The binder covered a largely helical surface of the Nocardia serine-protein kinase RsbW, where exposed leucines and isoleucines lay among charged side chains.

Target sequence: MTTTRPSGLESPASRLELDFPATPDQLAEVRHTMQRWLAQCPLDERQAYDVLLAVGEACTNAIEHGHRGDGGTIRLRAVRDDAHLSITVADHGRWKAPDPSPDPMRGRGMAIIRALIPEVEVTISGSGTTVDMRLPLAHGRPTG

Starting minibinder, 63 residues: SSLEEDLEWLREQLKRFIKIYYEAKKKGGDEEILDEYLKIIITIIPRMIWLLKYIIEELRKKQ

This is the structural model for those sequences.
């Protein structure tokens, strides 16, 4: 006879979730946390650095254009399975329709992400902007 | 500071892509691939300037 007890934290080796303030001084800590988590993924070093750079650009875009530095929150999620790594950077700022912007950093940040990551999708909604990034892992699994 | 640390990391990424660009060019790399690397290099520089402007503005507020 045992009392029902909430399970301890399952260590989901395949998932990372971070919420952090949308300020530039957060970028280094987010990068270190992501780097430690990526070290558990079957990526080579070049792929890991490419992912870190792309995530940093997505976070920087969210800081500059989604929140205007007003202290909103950015949500970073990374999920891997046997074949792919999926990473989402989402802000909860005010919705803004993308328009042709004279700000070259905004357009260039997305171009750099698309150059580094094979699959990139951007979703804009009333609750904010989400950047989805997906790439294959360095070695696939046999499907025997 | 954490801002300076991120600036240093971006500087390291800039050096990395400059090396990748020149190595690819030396091998006679495809123009489209070389253009992609060059776009990455060109985009890192404004991000470093953005961080520098933020750092400088914070230093000015301390005076």
């Amino acid at each position: 006879m045992t009392t029902t007890r909430p399970s301890g934290l399952e260590s989901p080796a395949s998932r990372l979730e971070l919420d952090f303030p949308a300020t530039p001084d957060q970028l280094a800590e987010v990068r270190h946390t992501m780097q430690r988590w990526l070290a558990q993924c079957p990526l080579d070093e070049r792929q890991a650095y490419d992912v870190l750079l792309a995530v940093g650009e997505a976070c920087t875009n969210a800081i500059e254009h989604g929140h205007r530095g007003d202290g909103g929150t950015i949500r970073l999620r990374a999920v891997r399975d046997d074949a792919h790594l999926s990473i989402t950077v989402a802000d909860h700022g005010r919705w803004k329709a993308p328009d042709p912007s004279p700000d070259p950093m905004r357009g260039r940040g997305m171009a750099i992400i698309r150059a580094l990551i094979p699959e990139v999708e951007v979703t804009i909604s009333g609750s904010g902007t989400t950047v989805d990034m997906r790439l294959p892992l360095a070695h696939g699994r046999p499907t025997g | 500071s954490s801002l300076e640390e991120d600036l240093e990391w971006l500087r390291e990424q800039l050096k990395r892509f400059i090396k990748i660009y020149y190595e690819a060019k030396k091998k006679g790399g495809d123009e489209e691939i070389l253009d992609e690397y060059l776009k990455i290099i060109i985009t890192i520089i404004p991000r470093m300037i953005w961080l520098l402007k933020y750092i400088i503005e914070e230093l000015r507020k301390k005076q």

All structures and outcomes described here were computed, and no measured affinity supports them.

On the binder's first helix, Asp6 paired with target Arg31, and Trp9 rested against target Arg31, Leu52 and Leu53. On its second, Ile40 met the patch around target Ile112, and Trp50 lay between target Pro24 and Glu64.

In the first step, Trp50→Phe, predicted binding appeared diminished. Tryptophan had spanned target Pro24, Leu27, Thr60, Ile63, Glu64 and Met105, with a hydrogen bond to Glu64. Phenylalanine, smaller and lacking a side-chain donor, touched only Pro24, Ile63 and Glu64, and probably underfilled the site.

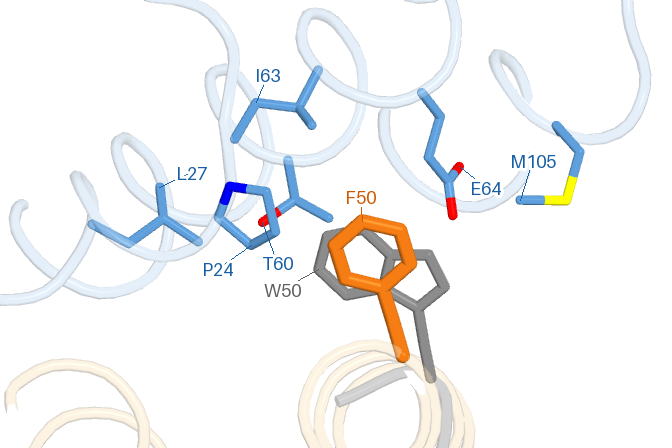
Trp50→Phe, with the old side chain in gray, the new in orange, and target residues including Pro24, Ile63 and Glu64 in blue. The close-ups each come from a single predicted structure, whose polar contacts are dashed; the text goes by what most predictions agree on, which may be fewer bonds.

The model estimated that Asp6→Trp greatly weakened binding. Aspartate had formed a salt bridge with target Arg31, whereas the variant could not be placed reliably. A bulky, neutral ring presumably suited this charged spot poorly.

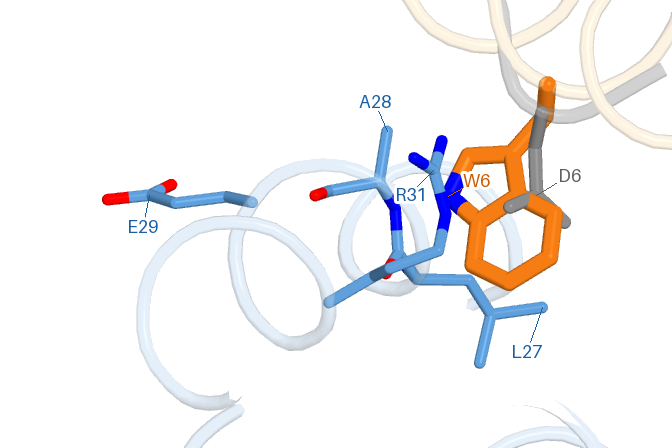
Asp6→Trp, laid onto the earlier pose beside target Leu27, Ala28, Glu29 and Arg31.

The Ile40→Ala variant was expected to bind less strongly. Isoleucine had covered target Ile112, Ala115 and Leu116, while alanine made no lasting contact, its methyl group apparently too short for this hydrophobic patch. Among other shifts, binder Arg16 lost its salt bridge to target Asp50.

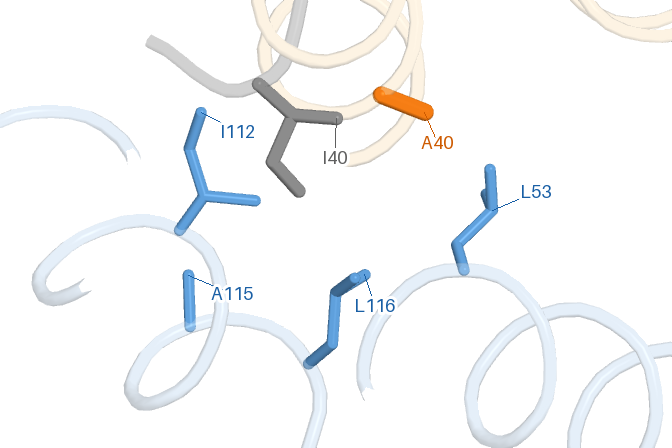
Ile40→Ala with target Leu53, Ile112, Ala115 and Leu116.

According to the structural model, Gln13→Met sharply decreased binding. On the first helix, glutamine had only grazed target Tyr49, and methionine settled against it. Binder Arg16 meanwhile exchanged its salt bridge to target Asp50 for a hydrogen bond to Tyr49, a trade that may have cost more than the packing returned.

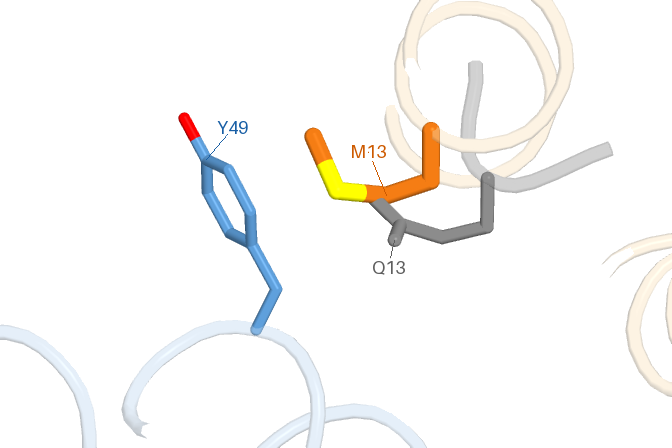
Gln13→Met beside target Tyr49.

The Trp50→Tyr variant was predicted to associate less readily than the best design so far, still the starting sequence. Tyrosine touched target Pro24, Thr60 and Glu64 but missed Leu27, Ile63 and Met105, and the hydrogen bond was lost. A hydroxyl on a single ring seemed a poor substitute for the broad indole.

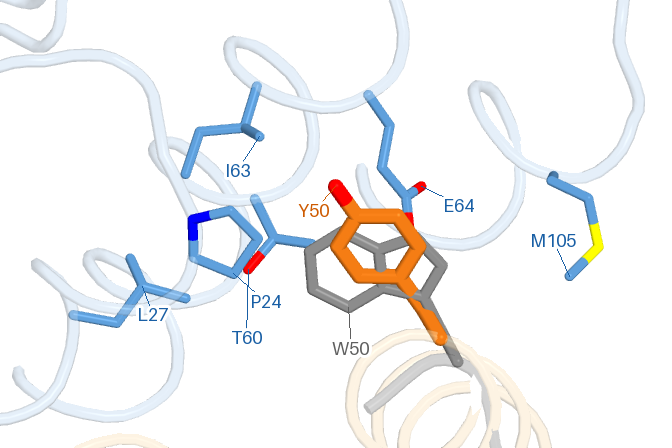
Trp50→Tyr amid target residues including Pro24, Thr60 and Glu64.

For Trp50→Leu, the computed change in binding was a decrease. Of tryptophan's partners on the target, leucine retained only Glu64, and binder Arg16 and Phe17 lost packing elsewhere. Hydrophobic character alone was apparently not enough at this position.

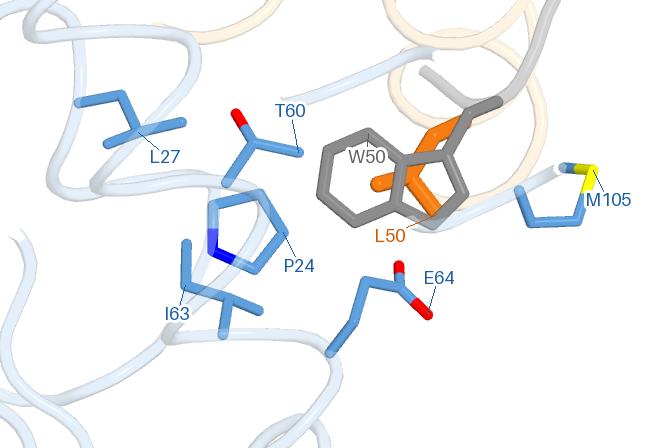
Trp50→Leu amid target residues including Leu27, Ile63 and Glu64.

With Glu5→Ser + Trp50→His, modelled binding appeared greatly diminished. Glutamate had hydrogen-bonded to target His32, and tryptophan had filled the site beside target Glu64. The variant's position was uncertain. Histidine's small ring fitted the earlier pattern at position 50, but the two swaps could not be judged separately.

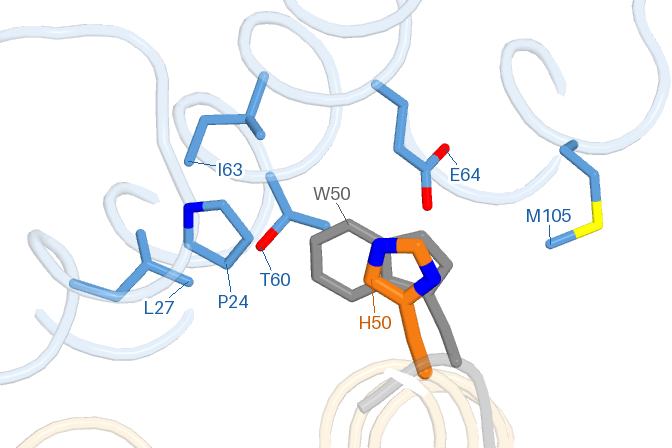
Trp50→His amid target residues including Pro24, Glu64 and Met105.

The model estimated that Asp6→Gln + Tyr37→Asp reduced binding severely. The original residues had engaged target Arg31 by a salt bridge and, from the second helix, target Arg46 by a hydrogen bond. No dependable arrangement emerged for the variant, leaving each swap's share of the loss unknown.

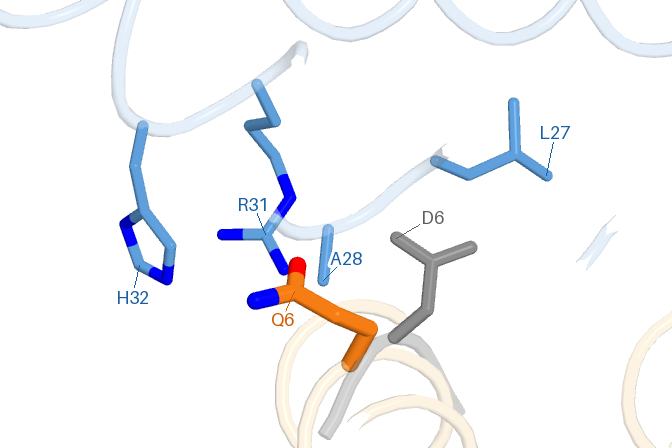
Asp6→Gln, laid onto the earlier pose near target Leu27, Ala28, Arg31 and His32.

The Asp6→Glu variant was predicted to bind far more strongly. Glutamate kept the salt bridge to target Arg31 and also lay against target Leu27 and Ala28, probably because its extra methylene supplied reach and nonpolar surface without much bulk. Binder Trp9 traded target Leu53 for Tyr49, and binder Gln13 took up contact with Leu53. This became the best design so far, and Glu6 was carried forward.

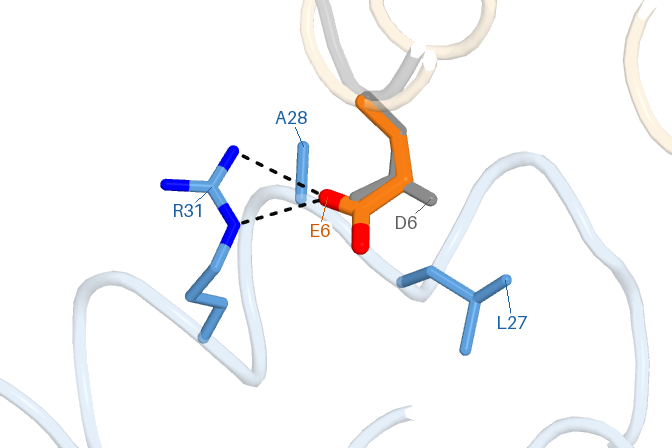
Asp6→Glu with target Leu27, Ala28 and Arg31.

According to the model, Trp9→Asp greatly decreased binding. The indole had rested on target Arg31, Tyr49 and Leu52, and without it the binder had no well-defined placement. Even with an arginine nearby, a short carboxylate seemed unable to replace that broad nonpolar contact.

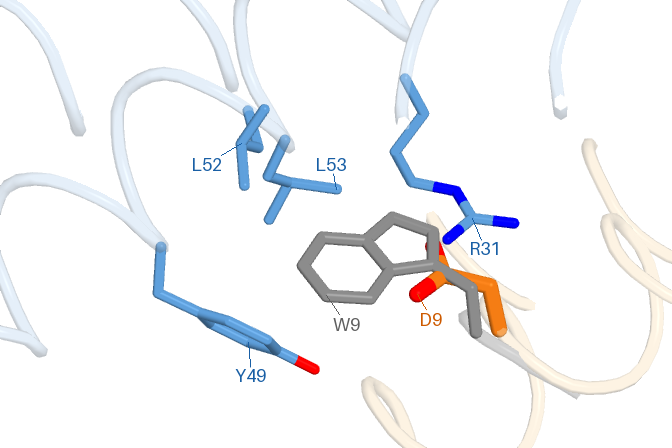
Trp9→Asp with target Arg31, Tyr49, Leu52 and Leu53.

The Ser2→Tyr + Gln13→Trp variant was computed to associate far less readily than the best design so far. Serine had hydrogen-bonded to the backbone of target Asp25, and glutamine had touched target Leu53. Either large ring might have crowded the interface, but the complex was too uncertain to tell.

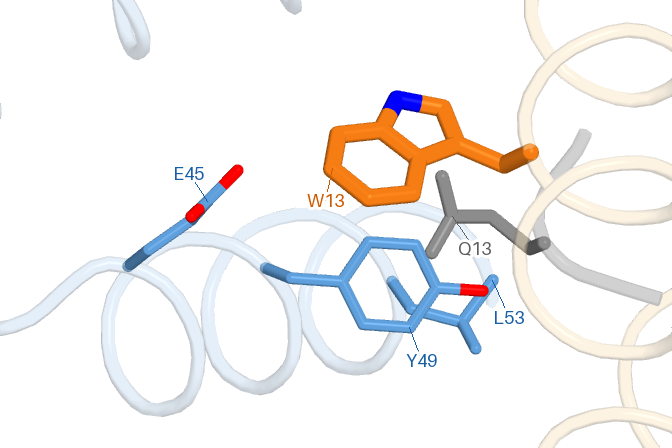
Gln13→Trp with target Glu45, Tyr49 and Leu53.

For Ser2→His + Trp9→Asp, the prediction was a large drop in binding. The swaps replaced the serine bonded to target Asp25 and the ring covering target Tyr49 and Leu52, and no new contacts could be trusted. Trp9→Asp had been very costly alone, so histidine's effect remained unclear.

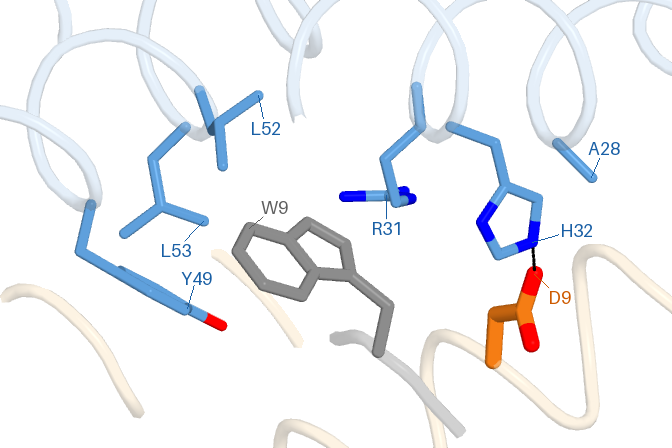
Trp9→Asp amid target residues including Arg31, His32, Tyr49 and Leu52.

In the presence of Glu5→Asp + Arg47→Thr, predicted binding appeared enhanced. Aspartate preserved glutamate's contact with target Ala28 and hydrogen bond to His32, and added a salt bridge to Arg31. On the second helix, arginine had stretched along target Leu53, Gly56, Glu57 and Thr60, forming a salt bridge with Glu57. The compact threonine touched only Glu57 and hydrogen-bonded to it. Binder Trp9 also regained target Leu53. The new charge pair may have outweighed the lost one, although neither swap was tested alone. Both were carried forward with Glu6.

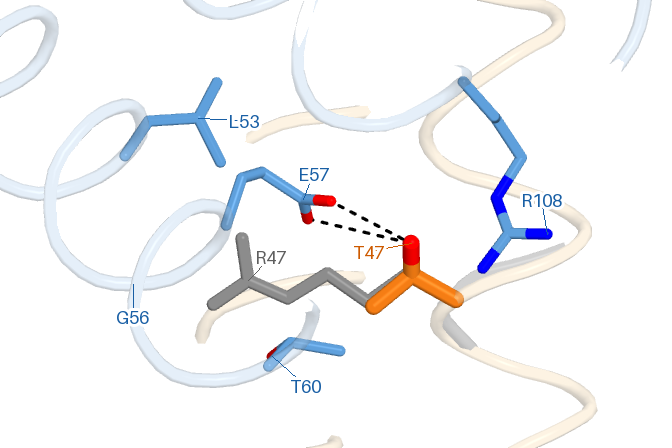
Arg47→Thr with target Leu53, Gly56, Glu57, Thr60 and Arg108.

The model estimated that Asp30→Ser + Glu31→Gln left binding about the same. These binder positions, in the loop and on the second helix, had no persistent target partner before or after, which probably explained why their charges mattered little. Neither swap was kept.

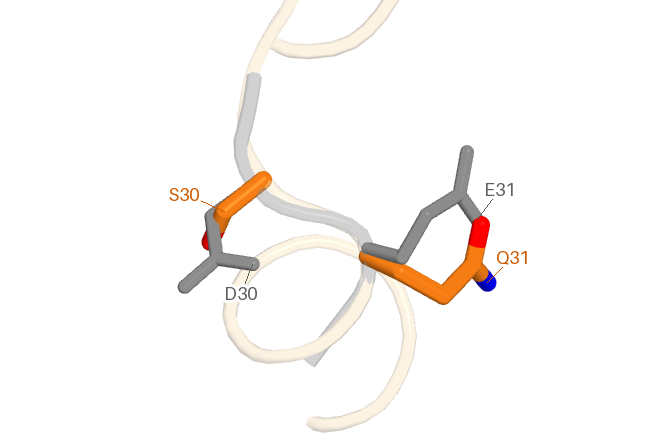
Asp30→Ser + Glu31→Gln, with no target residue near enough to draw.

The Ser2→Pro + Trp9→Phe variant was expected to bind about as strongly as the best design so far. Proline gave up the hydrogen bond to target Asp25 and merely brushed the surface. Phenylalanine lost target Tyr49 but held Arg31, Leu52 and Leu53, suggesting that a smaller aromatic ring could serve here. The pair was not retained.

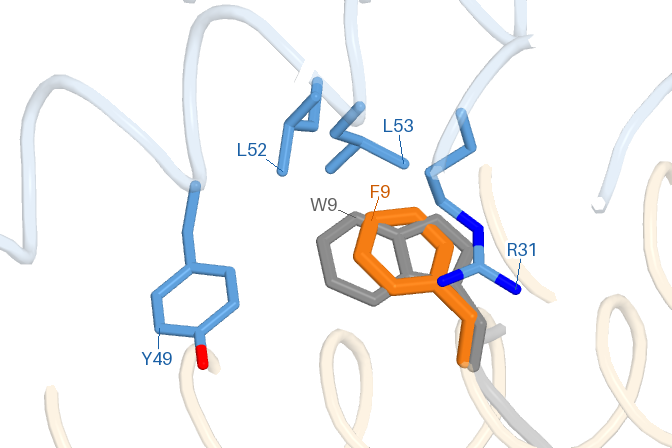
Trp9→Phe with target Arg31, Tyr49, Leu52 and Leu53.

According to the structural model, Ser2→Pro + Glu6→Gln left binding essentially unaffected. Proline again made only glancing contact. Glutamine lost target Ala28, stayed against Leu27 and replaced the salt bridge to Arg31 with a hydrogen bond. With binder Asp5 now paired to that arginine, the charge at position 6 may have been dispensable. These swaps were also set aside.

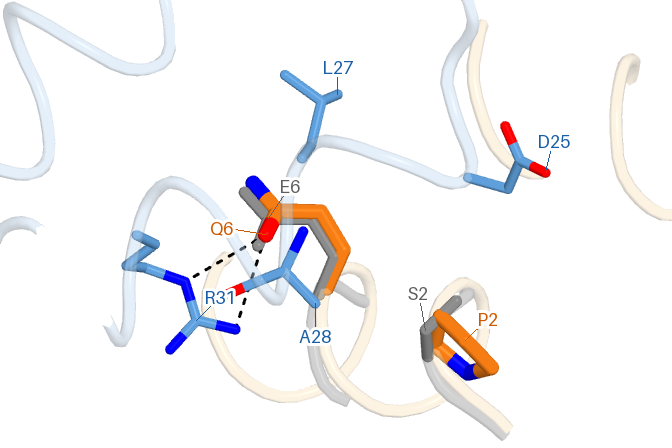
Ser2→Pro + Glu6→Gln with target Asp25, Leu27, Ala28 and Arg31.

The best design overall carried Glu5→Asp + Asp6→Glu + Arg47→Thr. It was predicted to bind far better than the start, through a confidently modelled interface.

Final sequence: SSLEDELEWLREQLKRFIKIYYEAKKKGGDEEILDEYLKIIITIIPTMIWLLKYIIEELRKKQ

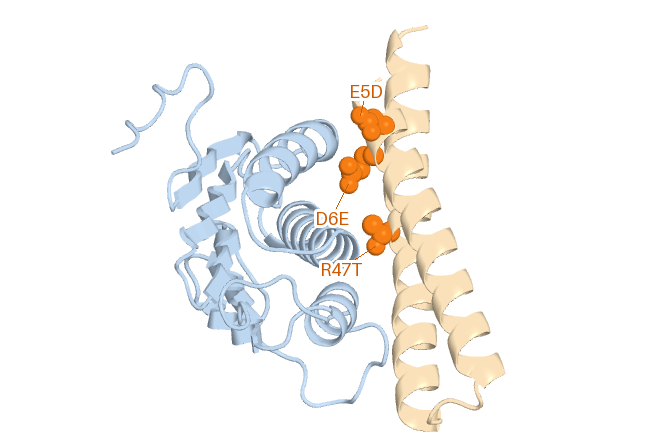
The final complex, with the target pale blue, the binder pale orange, and the swapped side chains Asp5, Glu6 and Thr47 as orange spheres.

For this target, the predictions favored acidic residues around its Arg31, most clearly glutamate at binder position 6, along with aspartate at 5 when threonine at 47 faced target Glu57. They also favored substantial nonpolar side chains on the binder: tryptophan at 50 between target Pro24 and Glu64, isoleucine at 40 on the Ile112 patch, and an aromatic ring at 9 over target Leu52 and Leu53. They argued against smaller residues at binder positions 40 and 50, tryptophan at 6, aspartate at 9, and methionine in place of glutamine at 13.